The target is a DUF86 domain-containing protein: MQPNSRESGYLWDMLQAAIRLQEFTAGLSYEAYLESILLQSAVERQLEILGEAARRMSDDFRQAHPEIPWSDIIGQRNVIAHQYEEIRQERIWSVVTSDIPTLITQLEPLIPPLPPEIE

The starting design is an 85-residue minibinder: MSERERERVLRFFRRLSRLATRGLLREAARESGGDDPEAVEAFLAIMDYIQEGEREVYYEVENEEEADRLKERVLRRIERVLERH

The site lies mostly on the target's helices. It includes a hydrophobic patch (Phe24, Leu38, Leu39 and Ala42), charged residues such as Asp13, Arg20 and Arg45, the ring of Trp12, and a proline-rich tail around Leu114. The binder meets it with its first two helices and the loop between them. All structures and outcomes here are computed predictions, untested in the laboratory. Each mutant is built on, and compared with, the best design so far, called the reference.

With p.Ala28Leu, the binder ranks lower. Position 28, in helix 1, only grazes target Leu38 as either alanine or leucine, so the extra bulk adds no real packing. Elsewhere a salt bridge appears, but hydrogen bonds to the backbone of target Phe24 and Ile37 disappear, which may explain the drop.

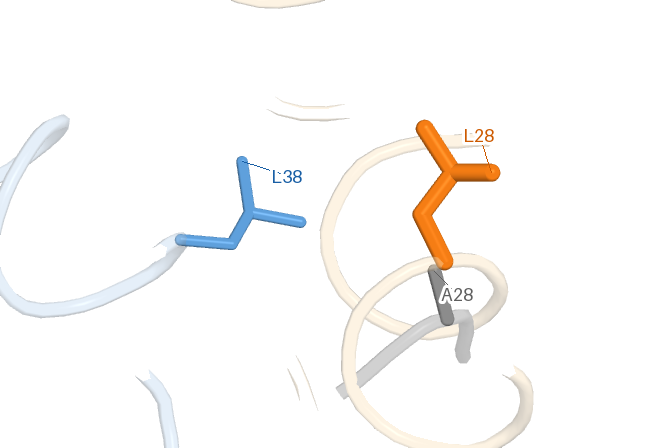
Binder change p.Ala28Leu beside target Leu38, with the old side chain in gray, the new one in orange and the target in blue. Dashes in these pictures mark polar contacts in a single prediction; the discussion ignores those that don't recur across predictions.

The mutant p.Phe43Arg + p.Ile50Leu is a far poorer predicted binder. In helix 2, Phe43 rests against target Phe24, Leu38 and Ala42, while Ile50 skims target Arg20. Neither replacement holds a contact, and the binder shifts. Bringing a charge to the hydrophobic patch is the likelier cause, though the changes are not tested separately.

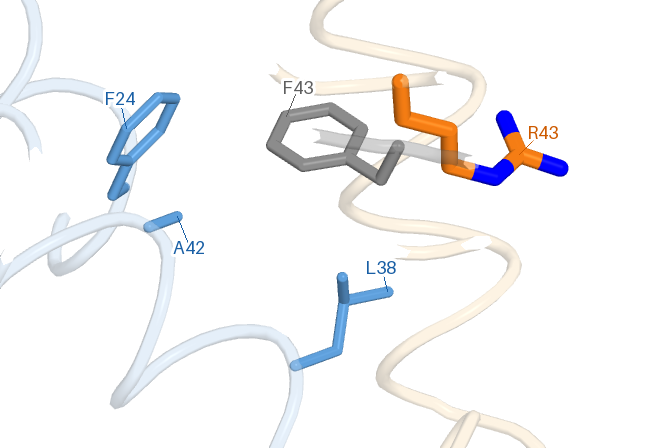
Binder change p.Phe43Arg with target Phe24, Leu38 and Ala42.

After p.Tyr59Trp, the ranking is essentially unchanged. Binder Tyr59 lies against target Gly9 and hydrogen bonds to its backbone; tryptophan instead bonds to the backbone of target Arg6 and packs against Arg6 and Tyr10. Binder Leu24 also takes over some packing from Leu25. These look like even trades, and the reference stays.

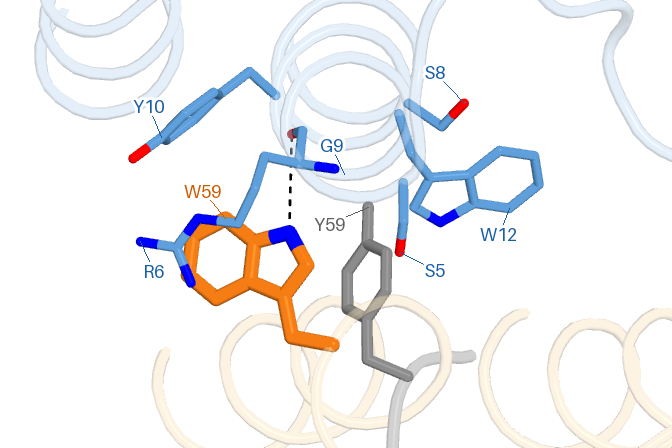
Binder change p.Tyr59Trp near target Arg6, Gly9 and Tyr10.

With p.Ala29Leu + p.Asp35Asn, the modelled interaction gets stronger. Binder Leu29 keeps alanine's contact with target Leu39 while offering more hydrophobic surface. In the binder's loop, Asn35 gives up packing against target Ile37 but still hydrogen bonds to its backbone, and now to that of target Glu35. Unlike aspartate, asparagine can donate a hydrogen bond to a backbone carbonyl. Either change could be responsible, and both enter the reference.

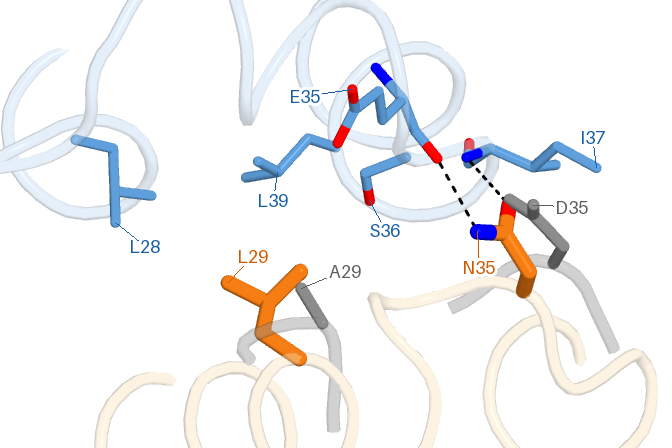
Binder changes p.Ala29Leu + p.Asp35Asn with target Glu35, Ile37 and Leu39.

The pair p.Leu29Glu + p.Tyr58Thr is predicted to bind much worse. Binder Glu29 hydrogen bonds to target Ser36 but puts a charge beside hydrophobic Leu39. In helix 2, Tyr58 covers target Ser8, Gly9 and Trp12, whereas threonine reaches only Gly9. Both changes plausibly weaken nonpolar packing.

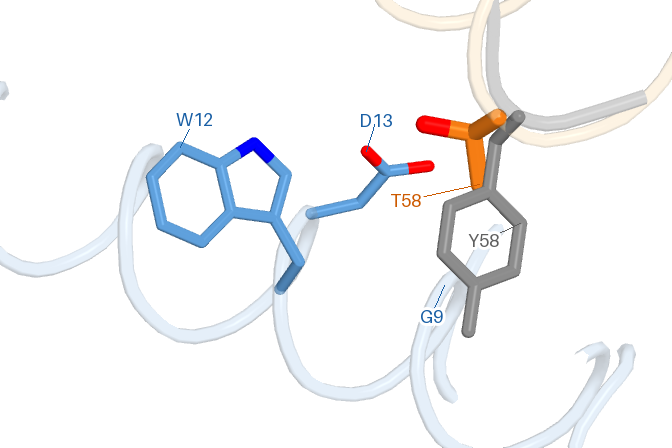
Binder change p.Tyr58Thr near target Gly9, Trp12 and Asp13, with the old binder overlaid on the new pose.

Combining p.Leu25Tyr + p.Ala28Val + p.Asn35Glu gives a mutant that ranks far lower. Binder Leu25 nestles among target Phe24, Leu38 and Leu39; tyrosine keeps only Leu39 of these and adds Ser36. Binder Val28 has no lasting contact, and binder Glu35 engages target Ser36 through Leu38 but loses the backbone bond to target Glu35. The whole binder shifts, suggesting that the larger side chains fit the original arrangement poorly.

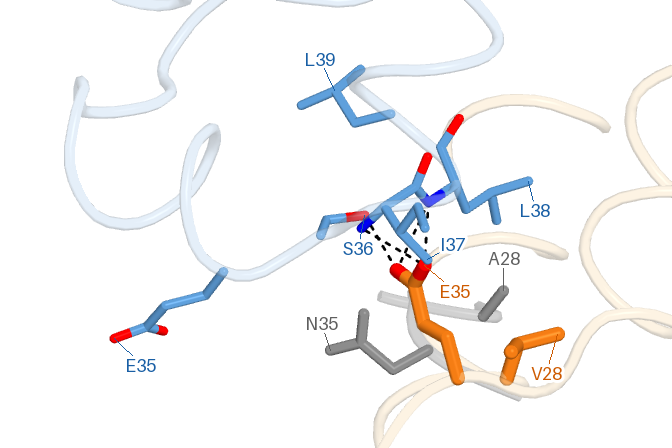
Binder changes p.Ala28Val + p.Asn35Glu along target Glu35 through Leu39.

For p.Arg6His + p.Ser17Leu + p.Glu54Ser, predicted binding is far worse. In the reference, binder Arg6 has no stable partner, but Ser17 hydrogen bonds to target Arg20, and Glu54 forms a salt bridge with that arginine while leaning on target Trp12. The mutant cannot be placed reliably, so its contacts are unknown. Depriving target Arg20 of these polar partners is a reasonable suspect.

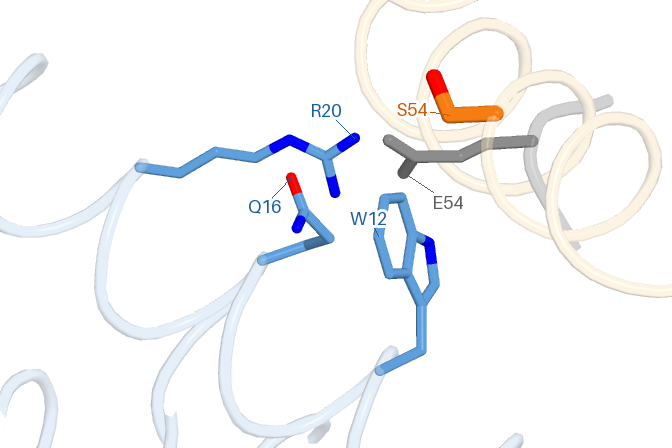
Binder change p.Glu54Ser with target Trp12, Gln16 and Arg20.

The modelled interaction gets much weaker with p.Met1Asn + p.Glu54Ile + p.Tyr58Gly. Binder position 1 makes no regular contact either way. Isoleucine at 54 cannot form the salt bridge and merely brushes target Arg20, while glycine at 58 leaves nothing to cover target Ser8, Gly9 and Trp12. Those losses probably account for the result.

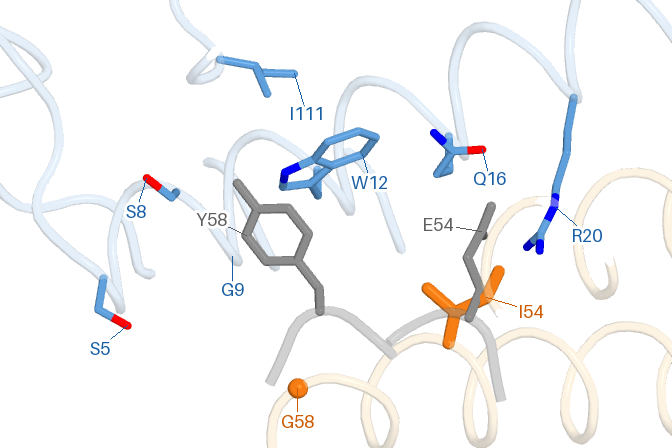
Binder changes p.Glu54Ile + p.Tyr58Gly near target Ser8, Gly9, Trp12 and Arg20.

The mutant p.Gly33Thr ranks about level with the reference and is not kept. The binder's loop loses the backbone hydrogen bond from Gly33 to target Ser36, and threonine finds no replacement. New packing between binder Val40 and target Ile37 may compensate.

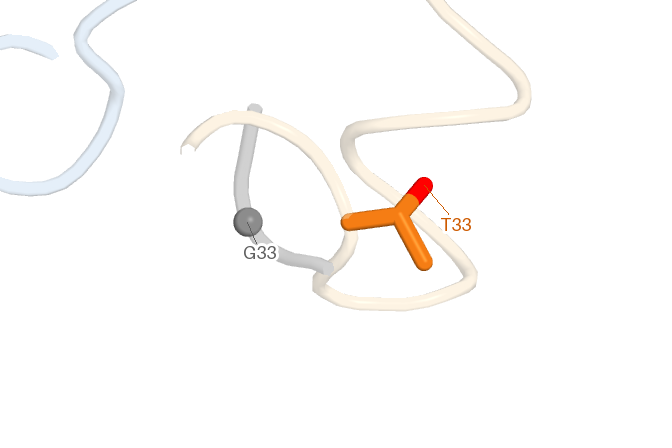
Binder change p.Gly33Thr, with the old binder overlaid on the new pose and no target residue near enough to draw.

Making p.Thr21Tyr produces a far poorer predicted binder. Thr21, in helix 1, sits against target Phe24, and the mutant has no dependable placement. There may simply be no room for a large ring here.

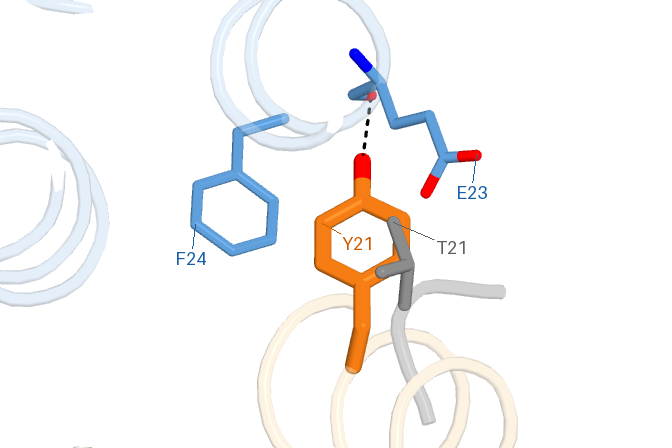
Binder change p.Thr21Tyr beside target Glu23 and Phe24.

With p.Gly34Tyr, the design ranks much lower. Binder Gly34 hydrogen bonds backbone to backbone with target Leu38, whereas tyrosine only grazes target Ser36 and Leu38. The neighbouring bond from binder Gly33 also goes. Glycine's small size and flexibility probably let the two backbones approach.

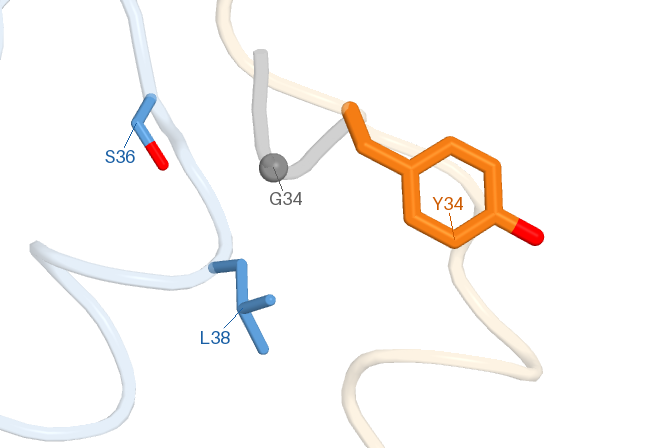
Binder change p.Gly34Tyr beside target Ser36 and Leu38.

The mutant p.Gln51His is predicted to bind better and becomes the reference. In helix 2, Gln51 lies against target Arg20 and hydrogen bonds to target Gln46; histidine instead packs against target Ile49. A flat ring may suit that nonpolar neighbour, but binder Tyr59 loses contacts too, so the gain is not fully explained.

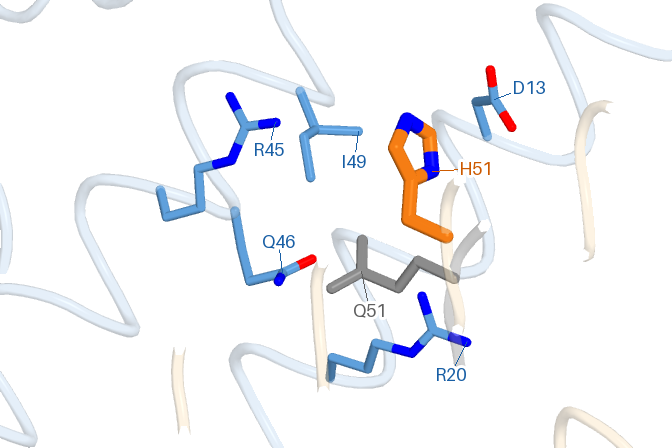
Binder change p.Gln51His among target Arg20, Gln46 and Ile49.

With p.Glu7Leu + p.Arg8Met + p.Gly53Ala, the design ranks higher, and all three changes are carried forward. Early in helix 1, Leu7 keeps glutamate's contacts with target Leu114 and Pro115, and Met8 reaches Pro115 where arginine had no steady partner. Nonpolar side chains plausibly suit this stretch of the tail. Binder Ala53, like the glycine, stays off the target but may stabilize helix 2, where Glu54 gains packing and a hydrogen bond with target Trp12. The credit cannot be assigned to any one change.

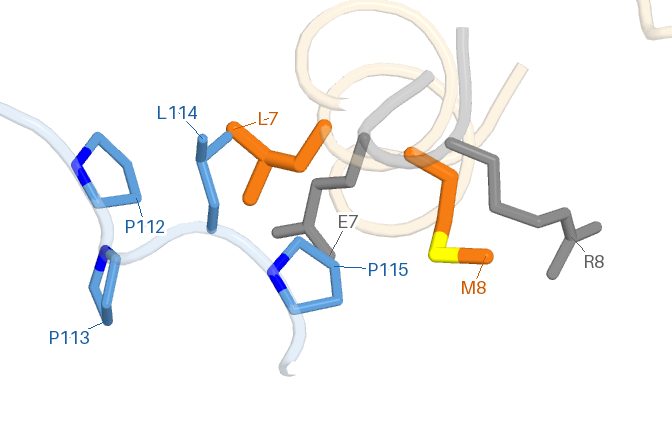
Binder changes p.Glu7Leu + p.Arg8Met along target Pro112 through Pro115.

The combination p.Arg4Leu + p.Arg18Val + p.Glu54Asp makes the modelled interaction far weaker. Binder position 4 hardly reaches target Pro115 either way. Valine at 18 removes a salt bridge to target Glu23, and the shorter aspartate at 54 keeps its bridge to target Arg20 but loses Trp12. Either loss could matter.

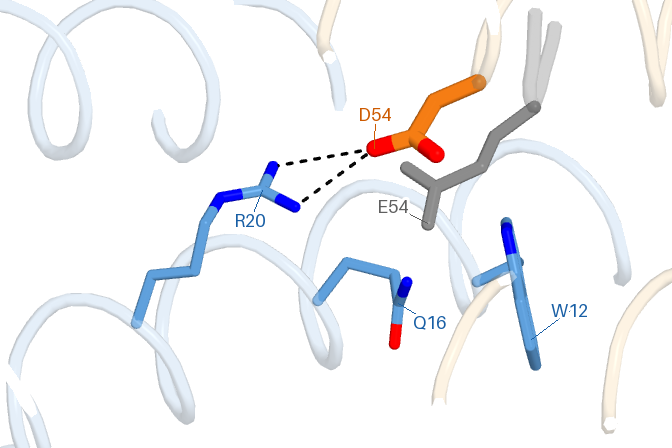
Binder change p.Glu54Asp with target Trp12, Gln16 and Arg20.

On its own, p.Glu54Leu is predicted to bind worse. Leucine only skims target Trp12, Gln16 and Arg20, giving up glutamate's salt bridge, hydrogen bond and packing. This isolates the value of binder Glu54 and, in line with the serine, isoleucine and aspartate mutants, suggests that both charge and reach count.

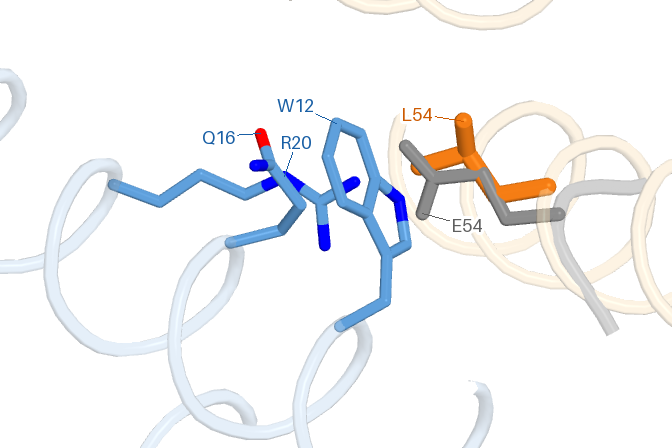
Binder change p.Glu54Leu with target Trp12, Gln16 and Arg20.

Predicted binding holds roughly steady with p.Arg4Leu + p.Met8Ala + p.Tyr58Phe, so the reference stays. Binder Phe58 covers target Ser8, Gly9 and Trp12 as tyrosine does, suggesting that the ring matters more than its hydroxyl. Position 4 remains marginal, and binder Ala8 nearly loses target Pro115, perhaps offset by new packing between binder Leu7 and target Pro112.

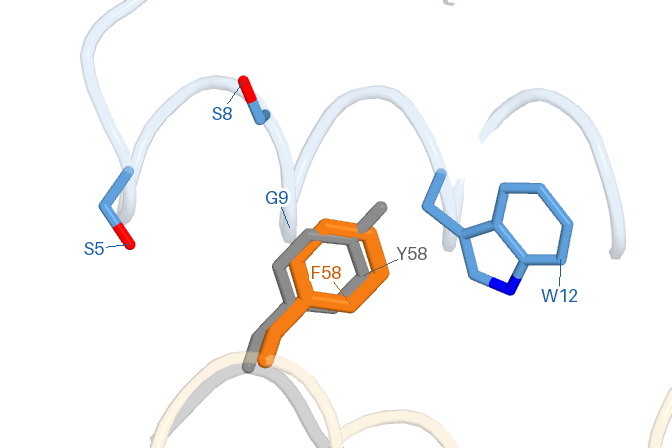
Binder change p.Tyr58Phe near target Ser8, Gly9 and Trp12.

The mutant p.Arg15Tyr + p.Arg18Asn + p.Gly34Phe ranks far lower. It removes the binder arginines that form salt bridges with target Glu117 and Glu23, respectively, along with the loop glycine that bonds to target Leu38. No reliable arrangement emerges, though the earlier tyrosine mutant suggests that a ring at position 34 could be damaging by itself.

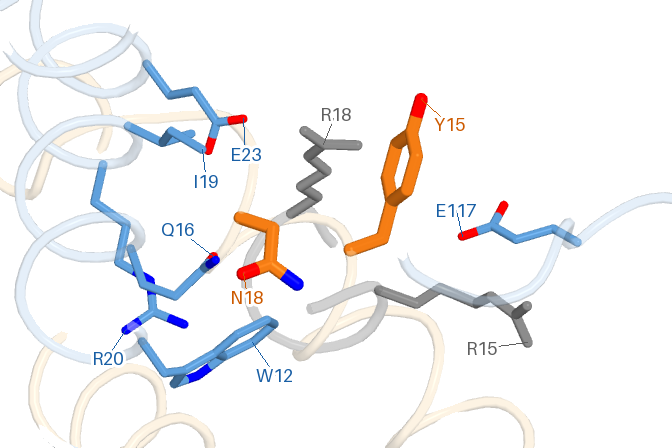
Binder changes p.Arg15Tyr + p.Arg18Asn near target Glu23 and Glu117, with the mutant overlaid on the reference pose.

The best design overall carries p.Glu7Leu + p.Arg8Met + p.Ala29Leu + p.Asp35Asn + p.Gln51His + p.Gly53Ala. It ranks far above the start, and its interface is predicted with confidence.

Its sequence is: MSERERLMVLRFFRRLSRLATRGLLREALRESGGNDPEAVEAFLAIMDYIHEAEREVYYEVENEEEADRLKERVLRRIERVLERH

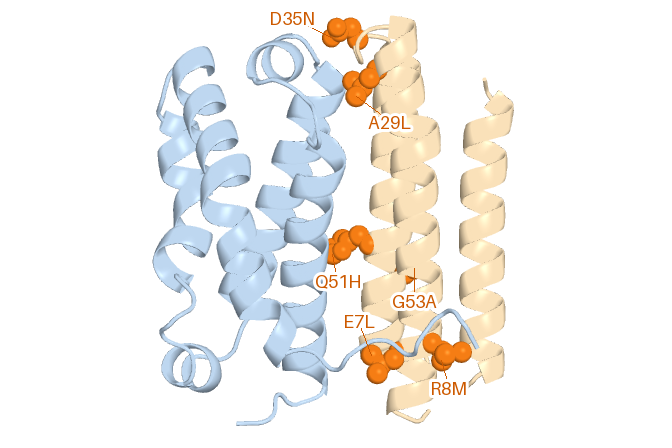
The final complex, with the target in pale blue, the binder in pale orange and side chains that differ from the start as orange spheres.

Against this target, the predictions favor hydrophobic binder residues at 25, 29 and 43 over the patch around target Phe24, Leu38 and Leu39, with a compact residue such as threonine at 21. In the binder's loop, they favor Gly34 and Asn35 for bonding to the target's backbone. Helix 2 does best with histidine at 51 against target Ile49, glutamate at 54 spanning target Trp12 and Arg20, and an aromatic ring at 58. Grouped changes give more tentative support to a nonpolar residue at 7 against the target's tail, serine at 17, and arginines at 15 and 18 facing target glutamates. Binder positions 8, 33 and 59 appear to allow some freedom. The predictions argue against charge on the hydrophobic patch, bulky rings at 21 or 34, small residues at 58, and a shorter or uncharged side chain at 54.